# Side-chain swaps in an antibody Fv modelled against ribonuclease VapC

The surface covered by the binder was a largely helical patch of the ribonuclease VapC from Hyphomicrobiales, where exposed hydrophobic side chains lay among acidic residues and arginines. The binder was an antibody Fv, and its residues, marked VH or VL, were numbered sequentially along each chain. Every structure and every verdict on binding came from computation, and none was measured.

Target sequence: MTVVDASVAIKWFVEEPNSDAAREVLLTGGFLSAPMHVMAEVARGLLRRRRAGDLSSEDAKTVLARLPAMVALAPMQDPAPLAFDIADRAHVTIYDAFYVALADRQDDVLITADRRLCEGIAATPWEGRIQHLLERASPRGSIQDK

Starting design: VH: QVQLVQSGAEVKKPGSSVKVSCKASGGTLKNLLISWVRQAPGQGLEWMGWILPSYGTANYAQKFQGRVIITADESSNTAYMELNSLKSEDTAVYYCAKYRFESRGDVIIDYDFALDIWGQGTMVTVSS VL: DIVLTQTPLSLPVSLGDQASISCRSSQSLLENNGLTYLHWYLQKPGQSPKLLIYKVSNRASGVPDRFSGSGSGTDFTLKISRVEAEDLGVYFCSQSDRSARTTFGAGTKLELK

In the starting model, VH CDR-H2 lay along the target helix bearing D20, E24 and L27. CDR-H3 reached target W12 and F13 and a second helix bearing T62 and R66, while VL touched the edge of the site.

## 1. VH Y111→W

The interaction made by the VH Y111→W mutant was predicted to lose much of its strength against the running best, then the starting design. The tyrosine had packed against target W12, R23, L26 and M70, and hydrogen-bonded to R23 and the W12 backbone. Tryptophan yielded no reliable model of the complex, perhaps because its larger ring, lacking a hydroxyl, could not reproduce that fit.

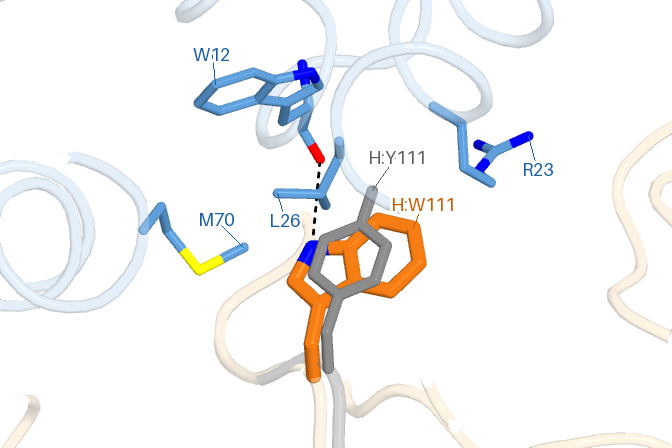
VH Y111→W beside target W12, R23, L26 and M70, with the old side chain gray, the new one orange and target residues blue. Dashes in these pictures mark polar contacts in a single prediction; some don't hold up in repeat predictions, and the text doesn't count them.

## 2. VL N33→V

With VL N33→V on the binder, predicted affinity increased relative to the running best. Asparagine had rested against target A69, whereas valine rested against P68. A small nonpolar side chain probably suited this proline and alanine surface better than a polar amide. The swap was carried forward.

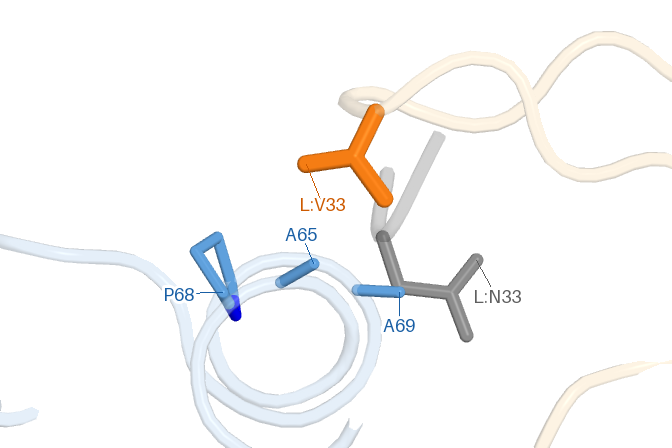
VL N33→V near target A65, P68 and A69, with the old binder superimposed on the new pose.

## 3. VH L33→S

When VH L33→S was introduced, the verdict for predicted binding was severe impairment. The leucine had met target L27, as had VH W50 and F113, and the mutant could not be placed with confidence. Short, polar serine presumably left a gap in this hydrophobic cluster.

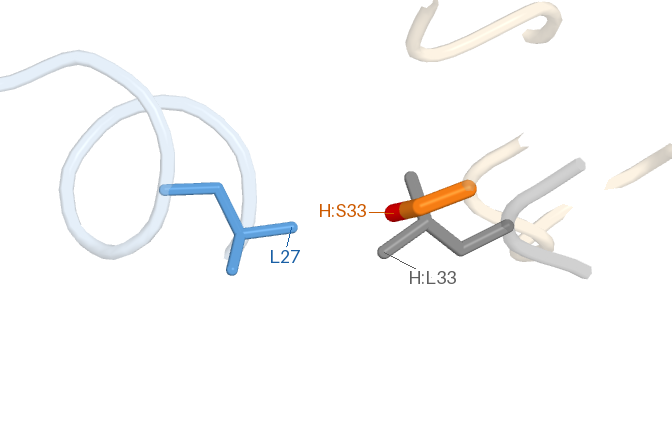
VH L33→S beside target L27.

## 4. VL N58→D

What VL N58→D did was leave predicted binding about as it was. Neither residue at this CDR-L2 position touched the target consistently, so the added charge apparently had little to act on. Asparagine was retained.

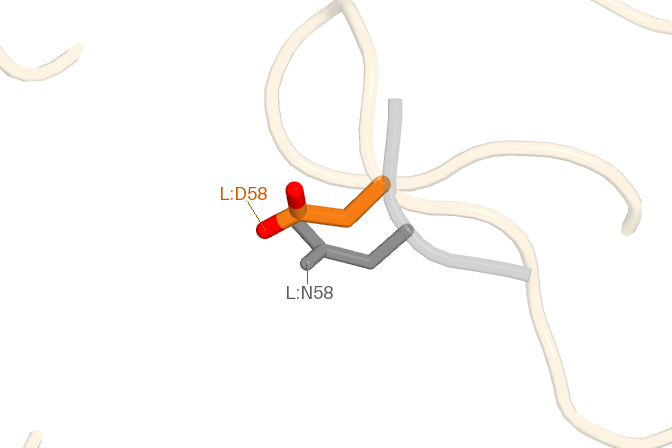
VL N58→D, with no target residue close enough to be drawn.

## 5. VH D110→E

The interaction made by the VH D110→E mutant was predicted to keep roughly the strength of the running best. Both acids formed a salt bridge with target R66, and the longer glutamate also packed against it. Elsewhere, VL R98 gained contacts with target L26 and L32, while VH F101 lost R23. The charge pair seemed to tolerate either length, and aspartate stayed.

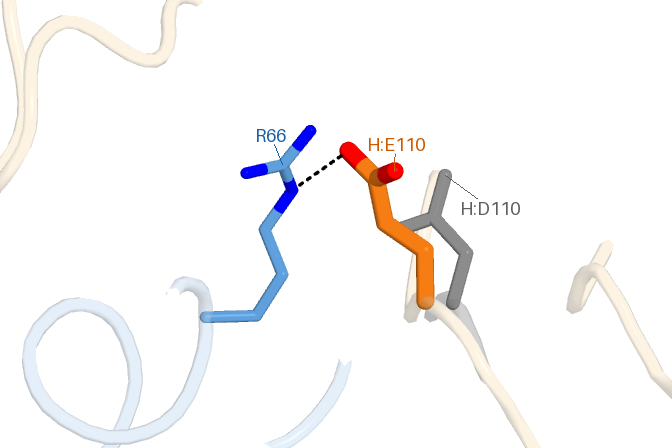
VH D110→E beside target R66.

## 6. VH L52→F/S54→A

With VH L52→F/S54→A, predicted affinity rose relative to the running best. Leucine had touched target R23 and E24, and phenylalanine extended that coverage to D20 and L27. Alanine packed against D20, which serine had only grazed. In CDR-H3, VH R104 gained a salt bridge to target E58 and a hydrogen bond to T62. Fuller coverage of the helix was a plausible cause, although this mutant could not divide the credit between the swaps. Both were carried forward.

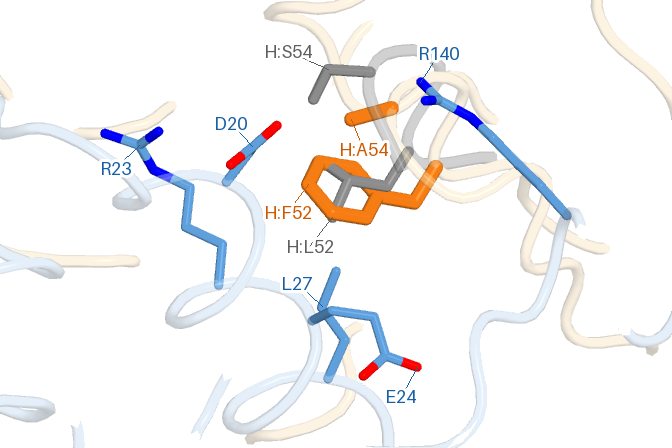
VH L52→F/S54→A with target D20, R23, E24, L27 and R140.

## 7. VH A54→Y/I108→M

Introducing VH A54→Y/I108→M greatly impaired predicted binding. Alanine had sat against target D20, and isoleucine had made a backbone-to-backbone hydrogen bond with F13. No dependable pose emerged for the mutant. Tyrosine may have crowded the helix, or methionine may have unsettled CDR-H3, but the effects could not be separated.

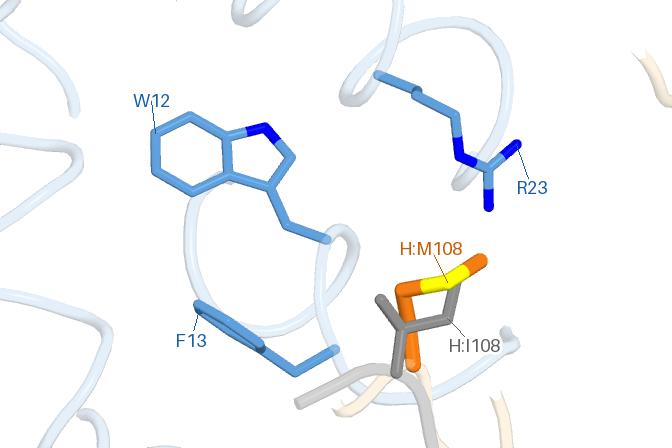
VH I108→M near target W12, F13 and R23.

## 8. VH F101→Q/I108→W

The effect of VH F101→Q/I108→W was to reduce predicted binding sharply. Glutamine lost the phenylalanine's marginal contact with target R23. Tryptophan kept the backbone bond to F13 and added packing on F13 and R23. However, VH Y111 no longer packed on R23, and VH R104 lost its bonds to E58 and T62. The new ring may have gained contact at its neighbours' expense, though neither swap was tested alone.

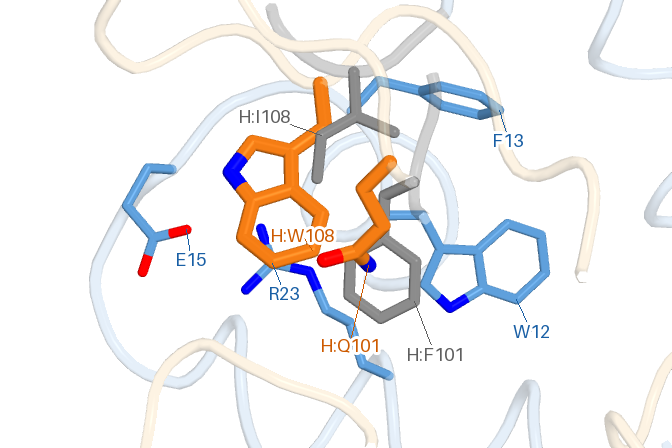
VH F101→Q/I108→W with target W12, F13, E15 and R23.

## 9. VH Y111→N

The interaction made by the VH Y111→N mutant was predicted to be far weaker than that of the running best. The pose shifted, and asparagine touched target F13 and hydrogen-bonded to R66 instead of occupying the pocket between W12, R23, L26 and M70. VH R104 also lost E58 and T62. Hydrogen-bonding ability without the tyrosine's size and shape appeared insufficient.

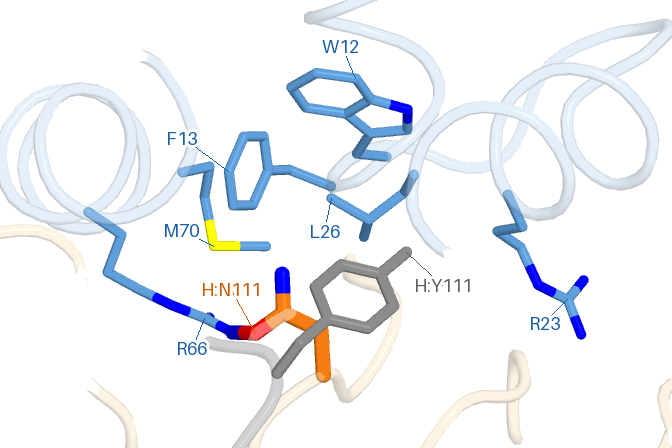
VH Y111→N with target W12, F13, R23, L26, R66 and M70.

## 10. VH P53→D/Y111→L

With VH P53→D/Y111→L, predicted affinity fell far below that of the running best, and the binder could not be positioned reliably. Leucine's side chain could offer none of the tyrosine's hydrogen bonding around target W12 and R23. The proline had made no consistent target contact, but replacing it might also have altered the shape of CDR-H2.

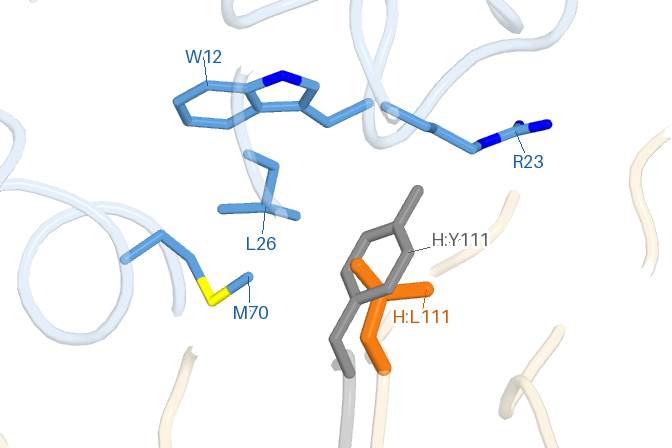
VH Y111→L beside target W12, R23, L26 and M70.

## 11. VH L33→M/VL Y37→R

When VH L33→M/VL Y37→R was introduced, the predicted verdict was heavy impairment. Methionine still packed on target L27, and arginine grazed A69 and M70 where tyrosine had grazed A69. Nearby, VH Y55 lost its packing on D20. These modest changes did not explain so large a loss, and neither swap could be singled out.

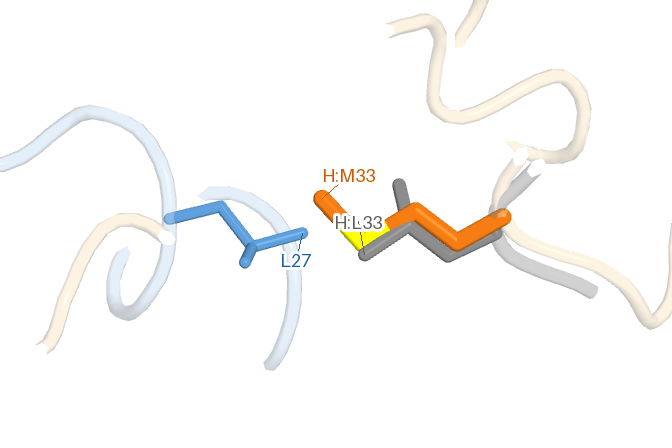
VH L33→M beside target L27.

## 12. VH T57→R/Y111→I

What VH T57→R/Y111→I did was greatly reduce predicted binding, leaving no trustworthy pose. Threonine had packed on target P139, where arginine would need more room. Isoleucine had neither the ring nor the hydroxyl with which tyrosine had engaged the W12 pocket. Losing the tyrosine was probably damaging enough, so little could be concluded about position 57.

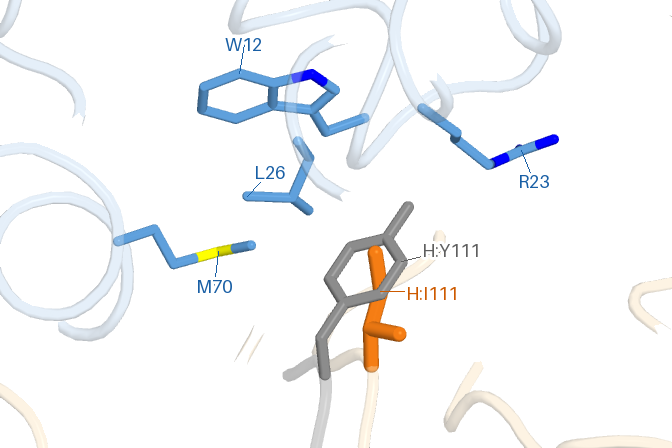
VH Y111→I beside target W12, R23, L26 and M70.

## 13. VH F52→I

The interaction made by the VH F52→I mutant lost much of its predicted strength against the running best. Isoleucine kept target E24 and L27 but no longer reached D20 or R23, and VH R104 lost E58 and T62. This single swap suggested that a broad, flat ring covered the helix better than a compact, branched side chain.

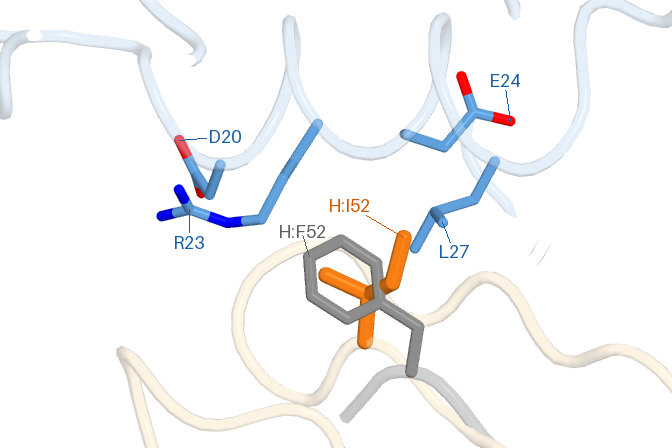
VH F52→I with target D20, R23, E24 and L27.

## 14. VH Y111→A/VL Y37→N

With VH Y111→A/VL Y37→N, predicted affinity dropped steeply relative to the running best, and the pose became uncertain. Alanine would have left the pocket between target W12, R23, L26 and M70 largely empty. The VL tyrosine had only brushed A69, making the VH swap the likelier cause, though the pairing left this unproven.

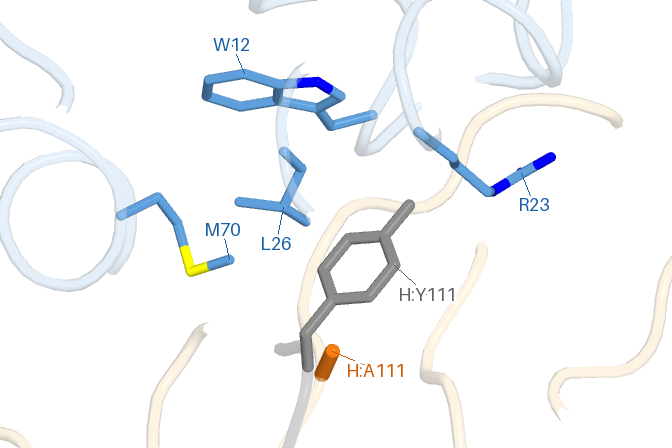
VH Y111→A near target W12, R23, L26 and M70, with the mutant superimposed on the earlier design's pose.

## 15. VH Y55→R

When VH Y55→R was introduced, the verdict for predicted binding was improvement. Arginine preserved the tyrosine's packing on target D20, A21 and E24 and added a salt bridge to E24. Its long stem and positive tip probably suited this acidic face of the helix. VH R104 lost its salt bridge to E58, which thus seemed dispensable. The swap was carried forward.

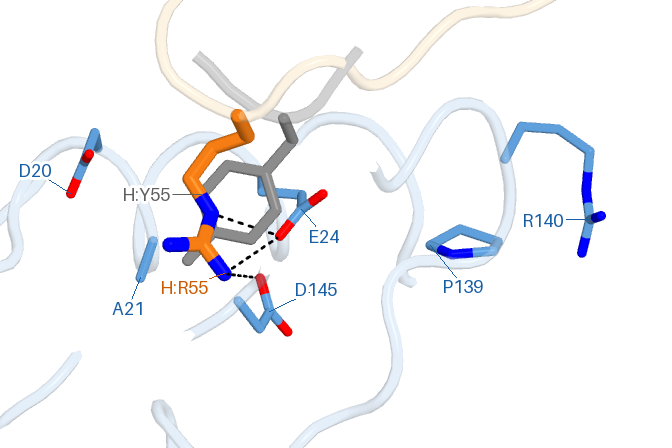
VH Y55→R with target D20, A21, E24, P139, R140 and D145.

## 16. VH F52→L/R55→Y

The effect of VH F52→L/R55→Y, which restored both starting residues, was to reduce predicted binding severely. Leucine still touched target R23, E24 and L27, and tyrosine still touched A21 and E24, but neither reached D20. The E24 salt bridge disappeared, as did the bond from VH R104 to T62. The loss was consistent with both the ring and the charge helping to hold this helix.

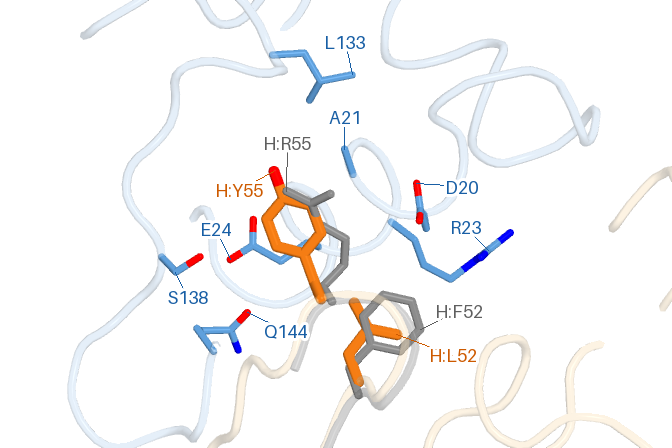
VH F52→L/R55→Y with target D20, A21, R23, E24, L133, S138 and Q144.

## The final design and the preferences of the site

The best design overall was mutant 15, carrying VH L52→F/S54→A/Y55→R and VL N33→V. It was predicted to bind far better than the starting design, and its interface was modelled with confidence.

Final design: VH: QVQLVQSGAEVKKPGSSVKVSCKASGGTLKNLLISWVRQAPGQGLEWMGWIFPARGTANYAQKFQGRVIITADESSNTAYMELNSLKSEDTAVYYCAKYRFESRGDVIIDYDFALDIWGQGTMVTVSS VL: DIVLTQTPLSLPVSLGDQASISCRSSQSLLENVGLTYLHWYLQKPGQSPKLLIYKVSNRASGVPDRFSGSGSGTDFTLKISRVEAEDLGVYFCSQSDRSARTTFGAGTKLELK

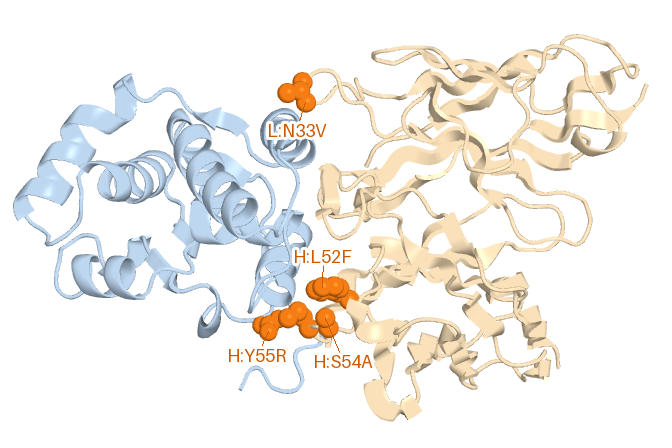
The final complex, with the target pale blue, the binder pale orange and side chains that differ from the start as orange spheres.

The predictions favored tyrosine at VH 111, packed and hydrogen-bonded among target W12, R23, L26 and M70. Every mutant that replaced it fared far worse, although only tryptophan and asparagine were tested alone. They also favored hydrophobic cover for target L27, with leucine kept at VH 33 alongside the untested VH W50 and F113. Along the target's D20 to E24 face, the preferred set was phenylalanine at VH 52, alanine at VH 54 (only ever gained together with that ring) and arginine at VH 55. At the edge, valine at VL 33 suited target P68 and A69, while the swaps at VL 58 and VH 110 made little difference.

The predictions argued against replacing VH Y111, putting serine at VH 33, or exchanging the VH 52 ring for an aliphatic side chain. Bulk at VH 54 and changes at VH 108 also warranted caution, although that evidence came only from paired swaps.